A binder at this site on ribosome-recycling factor from Limosilactobacillus reuteri faced a chemically mixed surface, mostly loops and strands, where a few hydrophobic side chains lay among many polar and charged ones. The problem was to cover the hydrophobic groups without leaving their polar neighbours cut off from both water and a partner.

The target sequence was: MATGKQILNEAKDKMAKSGDALRRTLADIRAGRANASLLNGVKVDYYGAPTPLNQVASITIPEARQLLVTPYDESSLDNIEKAIYAANLGLTPQNDGSAIRILIPQLTEERRKELVKDVKAELEKAKVAVRNVRREAMDDLKKGNKDGDFNDDEFHDLEKKVQTETDNGIKNLENIAADKEKELMG

The starting binder, a 117-residue nanobody, was: EVQLVESGGGLVQPGGSLTLSCAASGFTVSKYQMAWYRQAPGKKRELVAYIELGGGTWYMKSVKGRFTISRDNAKNSVYLQMNSLRAEDTAVYYCAALSDRDFDTYWGQGTLVTVSS

In silico complex, binder last:
Amino acid sequence: MATGKQILNEAKDKMAKSGDALRRTLADIRAGRANASLLNGVKVDYYGAPTPLNQVASITIPEARQLLVTPYDESSLDNIEKAIYAANLGLTPQNDGSAIRILIPQLTEERRKELVKDVKAELEKAKVAVRNVRREAMDDLKKGNKDGDFNDDEFHDLEKKVQTETDNGIKNLENIAADKEKELMG
Amino acid sequence: EVQLVESGGGLVQPGGSLTLSCAASGFTVSKYQMAWYRQAPGKKRELVAYIELGGGTWYMKSVKGRFTISRDNAKNSVYLQMNSLRAEDTAVYYCAALSDRDFDTYWGQGTLVTVSS
């Protein structure tokens, strides 16, 4: 039998994980703006070891539609170019011998609308997940109360706390989605 | 389906001018970020200029002030006006359309520009 505090803490953790999952899902949606985070997954062969790109190069935004990747060590330039191609991000690196320039495709209005619809769909899926966590937690609390693990006063207090965490979880999801929609709208 | 056809290349004297044209079919140039690239013999392809959906432009340092990218929506075409040409501008010039959806940059076949005495 889980304690009432254990039930609440598990619900809080699962709701936080739903928010983290939403953040990861929305991070894959490109807004058509130059952002160093577009290259976050790129690993470069640096002296035989796969190394994050930001550890071997400076990533800057000289223009709204451009990323500029300047290696700290010029000898890494070709490996950095290869790593960007290998990451299969749909980005075409342009190597000028000193740095790598990446032109970021601009979203069409049609594509922008599609992505906003996708963000809203992912938000609703995440809200369902949070509500399912609430339902599971409420069922566990009812069982614990029936089994005598806590009295009616404790049970009602725990129910209120689970509802409060659910409300906070939904607000967090809505804020995550709103930030992404604002990014897509430009 | 998507096609880009460049034209207007040729032989020109240093200090001369050329206008490159890129006729698009299968899509509307006003709905895509359009760019010109060039590839000189023995060198990698490099970005020369682009024009954004809203009409904003960018140029590489060595051509800024000499080259002008433009778009004509009625003709579904993109142009590169090249003035004050130099020997180092000698290259095959490629028109490109950039899509954020299908991981492809659509390329034309290229048009050769030779700047020589």

Every verdict on binding came from scoring the interfaces of computed structures, and nothing was measured. Residues were numbered sequentially along each chain, not by an antibody scheme. Each design was made from the best one so far, called the parent sequence, and compared with it.

The first design put tyrosine in place of Trp58 in the binder's CDR2 loop and isoleucine in place of Leu98 in CDR3. The starting nanobody had no reliable pose, so neither old residue had known contacts. The pair was predicted to bind worse and was dropped. Its placement was also uncertain, which left no structural explanation.

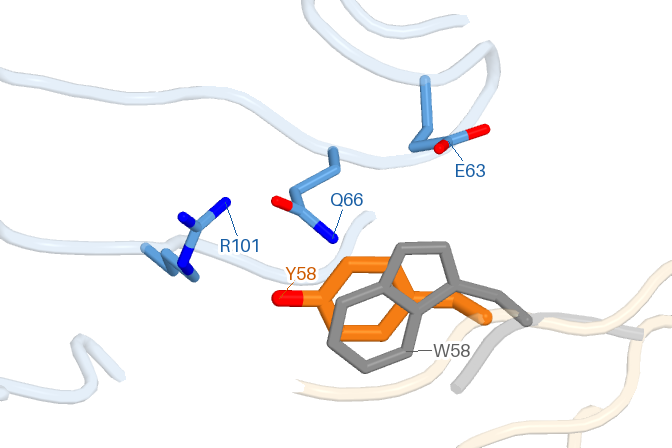
Tyrosine (orange, new) in place of binder Trp58 (gray, old), with target Glu63, Gln66 and Arg101 in blue. Throughout, dashed lines are the polar contacts of just the one model drawn; the text goes by what most predictions agree on, which may be fewer bonds.

Next came phenylalanine in place of Leu98 and glutamine in place of Arg101, both in CDR3 and without established partners. This design was inferior by the score. It did not settle on the target, and neither edit could be blamed individually.

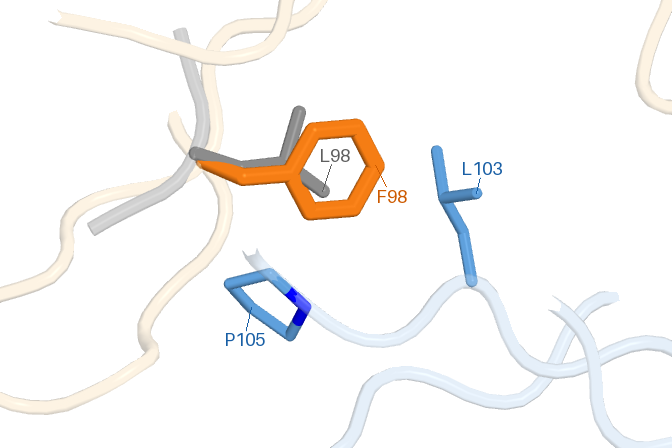
Phenylalanine in place of binder Leu98, with target Leu103 and Pro105.

The third design combined histidine in place of Leu53 and serine in place of Trp58, both in CDR2, with asparagine in place of binder Arg101. What the old residues touched was again unknown. Predicted binding was worse, and no dependable pose emerged to show why.

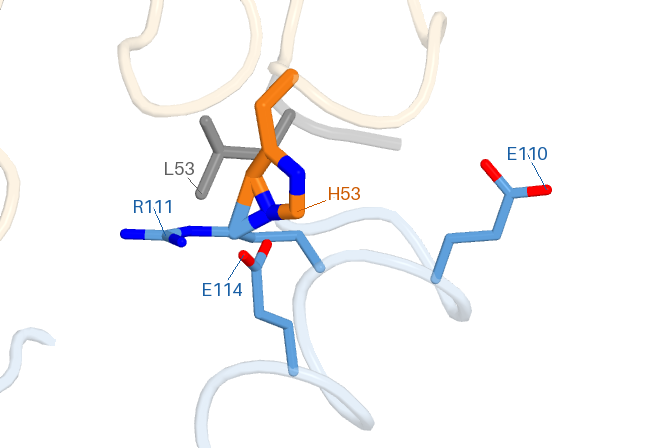
Histidine in place of binder Leu53, with the old binder laid onto the new pose and target Glu110, Arg111 and Glu114 drawn.

Asparagine in place of binder Arg101 was then paired with glutamine in place of Glu52, another CDR2 residue with no assignable contacts. The score rated this inferior to the starting nanobody, which remained the parent sequence. The model was too uncertain to interpret.

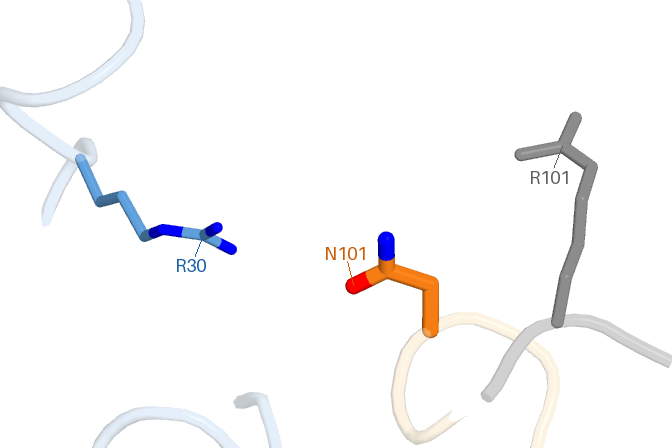
Asparagine in place of binder Arg101, with the old binder overlaid on the new pose and target Arg30 drawn.

The fifth design carried only threonine in place of binder Trp58, whose partners were still undefined. It was predicted to bind better and became the parent sequence. The nanobody now took a credible pose, with Thr58 resting against target Glu63. A small polar side chain plausibly suited that acidic loop residue better than a bulky indole. Serine was also small and polar, but its two companion edits could have masked any benefit.

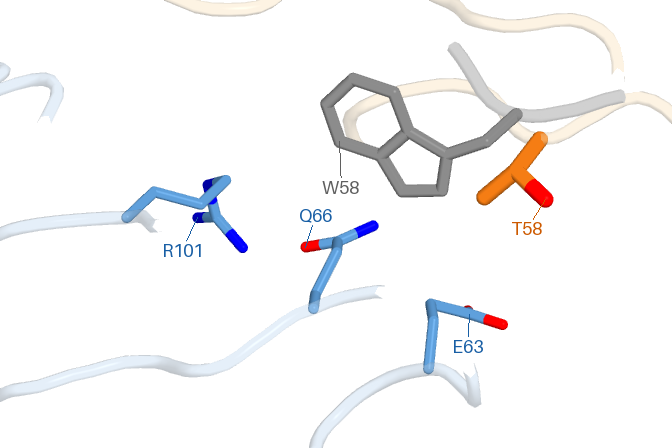
Threonine in place of binder Trp58, with target Glu63, Gln66 and Arg101.

Tryptophan in place of Phe103 enlarged a CDR3 ring that lay against target Arg30 and Pro105. The design was about level by the score, so the edit was not kept. The indole retained both partners and also reached target Leu38, Leu91 and Ile104, while framework contacts were gained and lost elsewhere. Those shifts may have offset the broader packing.

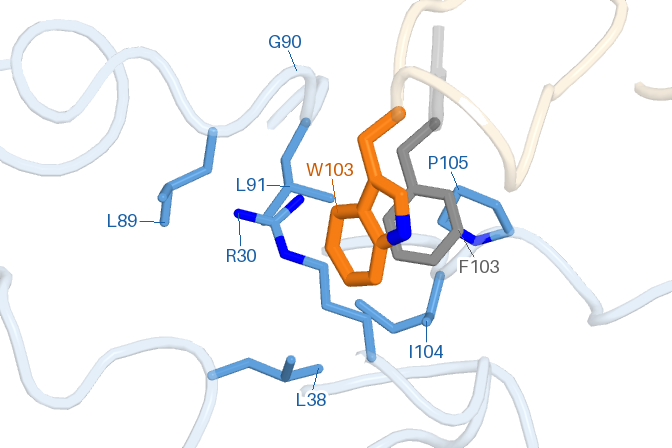
Tryptophan in place of binder Phe103, with target Arg30, Leu38, Leu91, Ile104 and Pro105.

The seventh design had methionine in place of Gln33 in CDR1, with tryptophan in place of Phe103 and arginine in place of Asp104 in CDR3. Gln33 had hydrogen-bonded to the target backbone at Ile104 and Gln106, Phe103 had touched target Arg30 and Pro105, and Asp104 had only grazed target Gly90. The result was far superior by the score, and all three edits were carried forward.

Met33 packed against target Arg65 and Leu103, Trp103 made its wider set of contacts again, and Arg104 still only brushed Gly90. Binder Leu47 also gained target Leu103, and binder Glu52 gained Arg65. Better cover for the hydrophobic Leu103 was one plausible reason. Since tryptophan alone had been neutral, the gain apparently needed at least one of the other edits, but none could be credited separately.

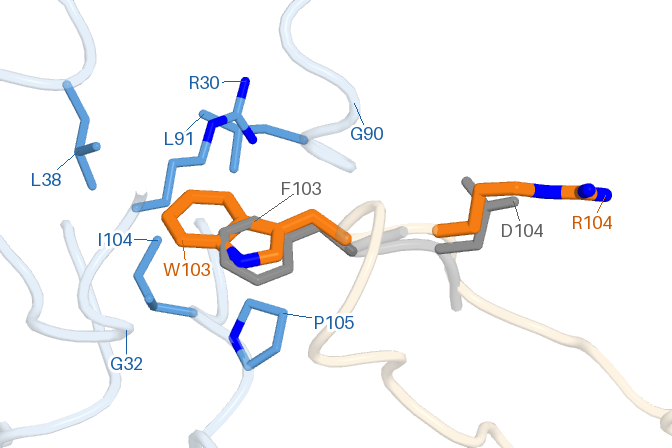
Tryptophan and arginine in place of binder Phe103 and Asp104, with target Arg30, Leu38, Gly90, Leu91, Ile104 and Pro105.

Lysine in place of binder Met33 changed the side chain lying on target Arg65 and Leu103. Predicted binding was far worse, so methionine stayed. The pose became unreliable, probably because a positive charge was poorly tolerated between an arginine and a leucine, where uncharged glutamine and methionine had both allowed a defined complex.

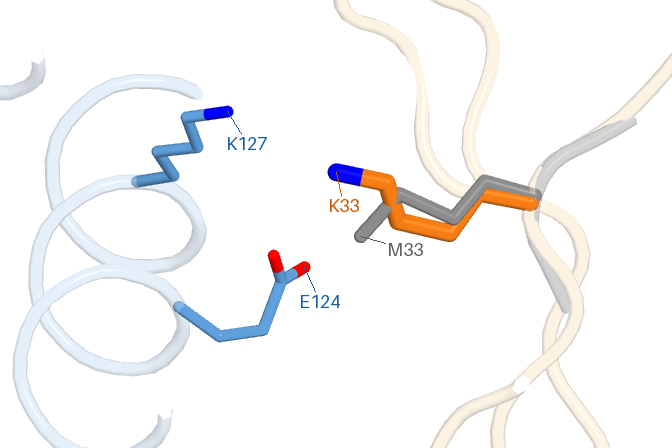
Lysine in place of binder Met33, with the old binder laid onto the new pose and target Glu124 and Lys127 drawn.

The ninth design put aspartate in place of Leu98 and glutamine in place of Arg101 in CDR3. The leucine had covered target Leu103 and Pro105, while the arginine had formed a salt bridge with target Glu114, close to the like charge of target Arg111. By the score this was far inferior, and it was discarded. No trustworthy pose remained. The cost of burying a carboxylate against hydrophobic residues was a likely cause, although the lost salt bridge could also have mattered.

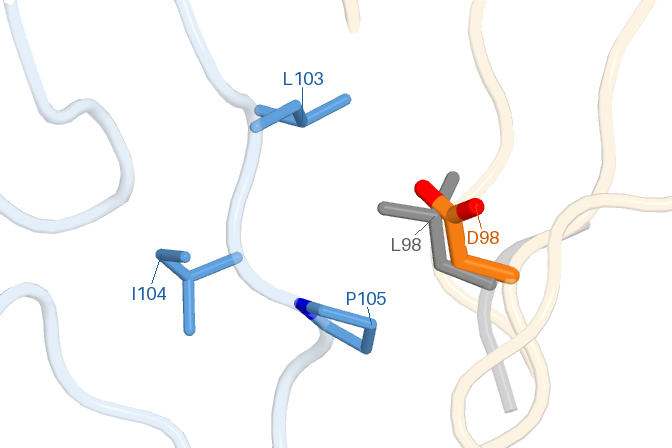
Aspartate in place of binder Leu98, with target Leu103, Ile104 and Pro105.

Another design gave the binder glutamine in place of Met33, phenylalanine in place of Trp103 and alanine in place of Arg104. On the target, the methionine had touched Arg65 and Leu103, the tryptophan the patch around Leu91 and Pro105, and the arginine just the edge of Gly90. It was predicted to bind far worse than the parent sequence. It could not be placed with confidence, which fitted a loss of hydrophobic packing. Yet it differed from the fifth design, which had a pose, only by alanine instead of aspartate at position 104, a difference the contacts did not explain.

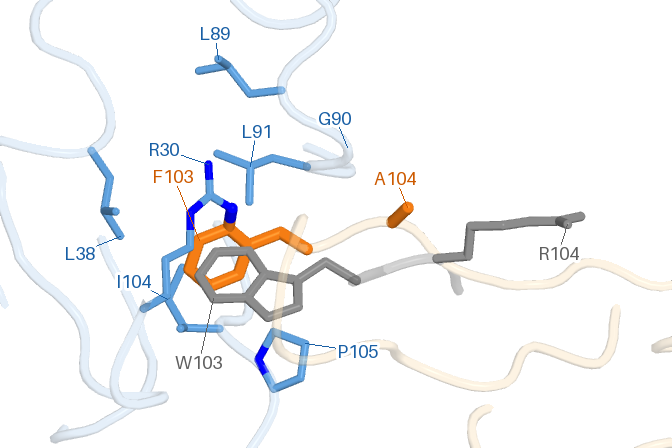
Phenylalanine and alanine in place of binder Trp103 and Arg104, with target Arg30, Leu38, Gly90, Leu91, Ile104 and Pro105.

The eleventh design had glutamine in place of Tyr50 in CDR2, with tyrosine in place of Arg101 and leucine in place of Trp103 in CDR3. Tyr50 had lain across target Arg65, Gln66 and Leu103 and hydrogen-bonded to Gln66. The other two had held the salt bridge to target Glu114 and the patch around target Pro105. This combination proved far inferior by the score. The pose was no longer well defined, perhaps because two aromatic contacts went at once.

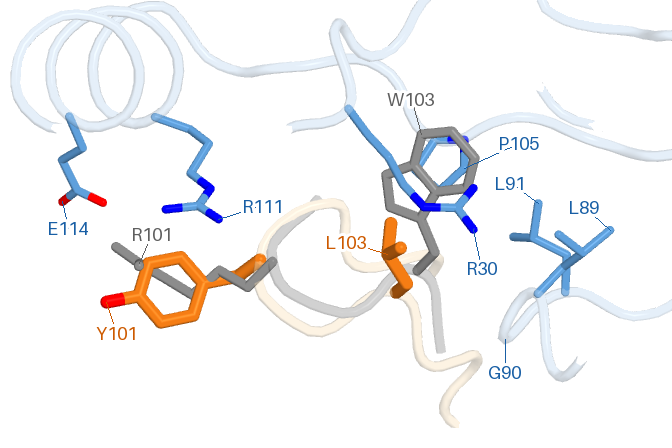
Leucine and tyrosine in place of binder Trp103 and Arg101, with target Arg30, Leu91, Pro105, Arg111 and Glu114.

Leucine in place of binder Trp103 was then tested alone, replacing the ring that spanned target Arg30, Leu38, Leu91, Ile104 and Pro105. The prediction was for worse binding, and tryptophan was retained. Leucine reached only Leu91 and Pro105. New salt bridges, from binder Lys31 to target Glu110 and binder Glu52 to target Arg65, apparently did not make up for the missing aromatic surface.

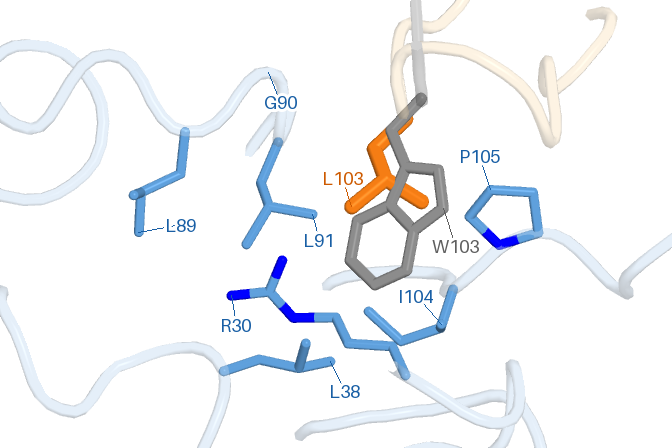
Leucine in place of binder Trp103, with target Arg30, Leu38, Leu91, Ile104 and Pro105.

The thirteenth design put threonine in place of Tyr32 in CDR1 and alanine in place of Asp100 in CDR3. Tyr32 had made no consistent contact, whereas Asp100 had touched target Leu107 and Arg111 and hydrogen-bonded to target Thr108, including its backbone. The pair was superior by the score and passed into the parent sequence.

Ala100 sat against target Pro105 and Leu107. Binder Lys31, Trp103 and Trp107 picked up target Thr108, Gly32 and Gln94 respectively, though Trp103 left Leu38. Binder Arg101 lost both its salt bridge and its closeness to target Arg111. The aspartate's hydrogen bonds may not have repaid the cost of stripping water from its charge, but an indirect effect of Thr32 was also possible.

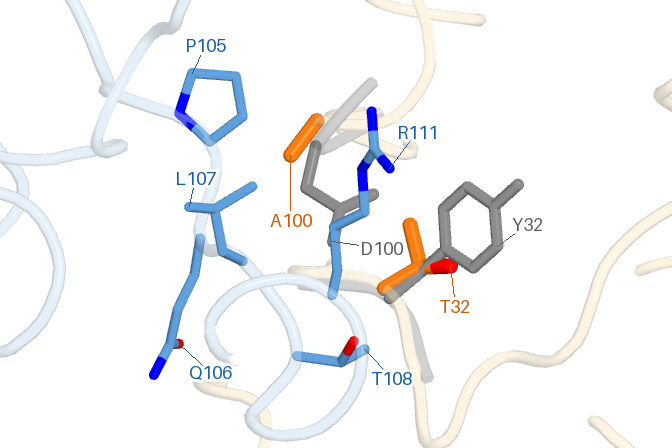
Alanine and threonine in place of binder Asp100 and Tyr32, with target Pro105, Gln106, Leu107, Thr108 and Arg111.

Isoleucine in place of binder Ala100 enlarged the side chain facing target Pro105 and Leu107. This design was predicted to bind worse and was set aside. Isoleucine kept both partners and added target Gln106, but binder Lys31, Tyr37 and Leu47 lost or changed contacts. The branched side chain may have nudged the nanobody out of a better fit.

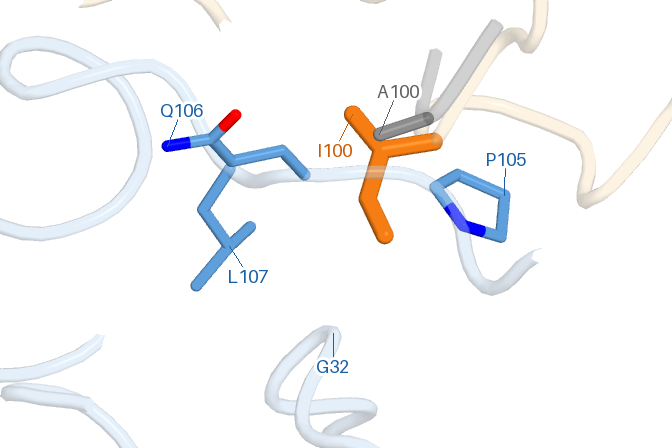
Isoleucine in place of binder Ala100, with target Gly32, Pro105, Gln106 and Leu107.

The fifteenth design gave the binder isoleucine in place of Leu53, tyrosine in place of Thr58 and aspartate in place of Ala100. On the target, the leucine had touched Gln106 and Thr108, with a backbone hydrogen bond to Gln106, the threonine had met Glu63, and the alanine Pro105 and Leu107. It came out inferior by the score, and none of the edits was kept. Ile53 preserved leucine's contacts, Tyr58 added target Gln66, and Asp100 regained its hydrogen bonds to target Thr108 while leaving Pro105. Renewed bulk at 58 or charge at 100 would each have fitted earlier results.

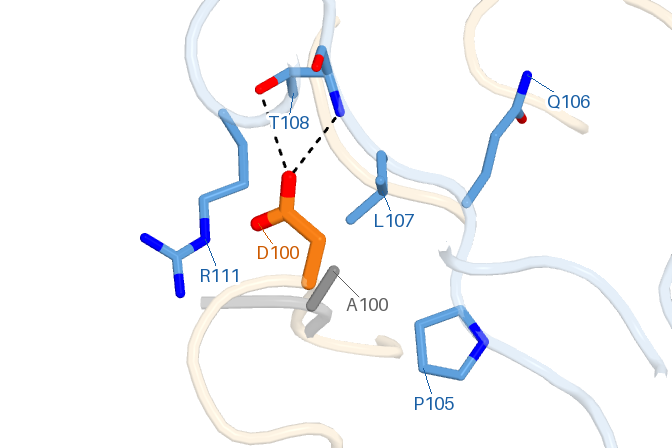
Aspartate in place of binder Ala100, with target Pro105, Gln106, Leu107, Thr108 and Arg111.

The best overall was the thirteenth design, carrying Thr32, Met33, Thr58, Ala100, Trp103 and Arg104. It was predicted to bind far better than the start, with moderate confidence in the modelled interface.

Its sequence was: EVQLVESGGGLVQPGGSLTLSCAASGFTVSKTMMAWYRQAPGKKRELVAYIELGGGTTYMKSVKGRFTISRDNAKNSVYLQMNSLRAEDTAVYYCAALSARDWRTYWGQGTLVTVSS

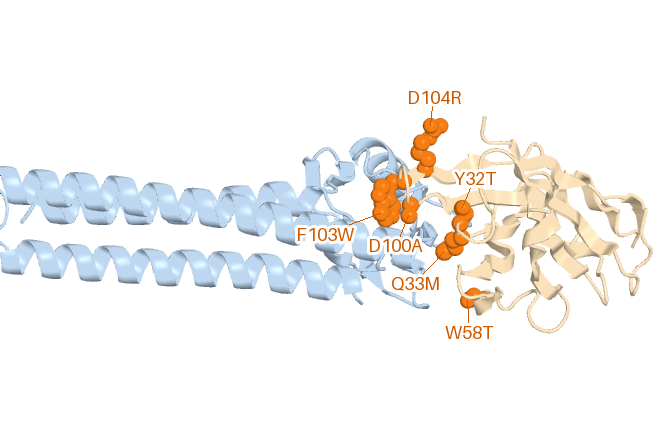
The whole final complex, with the target pale blue, the binder pale orange and the side chains changed from the start as orange spheres.

The predictions favored hydrophobic cover for the target stretch from Leu103 to Leu107. On the binder, that meant uncharged methionine at 33, leucine at 98, a small alanine at 100 and an aromatic ring at 103, where tryptophan beat leucine and, in an earlier parent sequence, tied with phenylalanine. They also favored a compact threonine at binder position 58, beside target Glu63. Binder Tyr50 and Leu53 combined packing with hydrogen bonds, and framework Lys44 formed salt bridges with target Asp78 and Glu81, although these residues, like Leu98, were never edited alone.

The clearest binder residues to avoid were lysine at 33, tryptophan at 58, isoleucine at 100 and leucine at 103. Aspartate at 98 or 100 was disfavored only alongside other edits. Extra contacts or salt bridges did not by themselves ensure better predicted binding.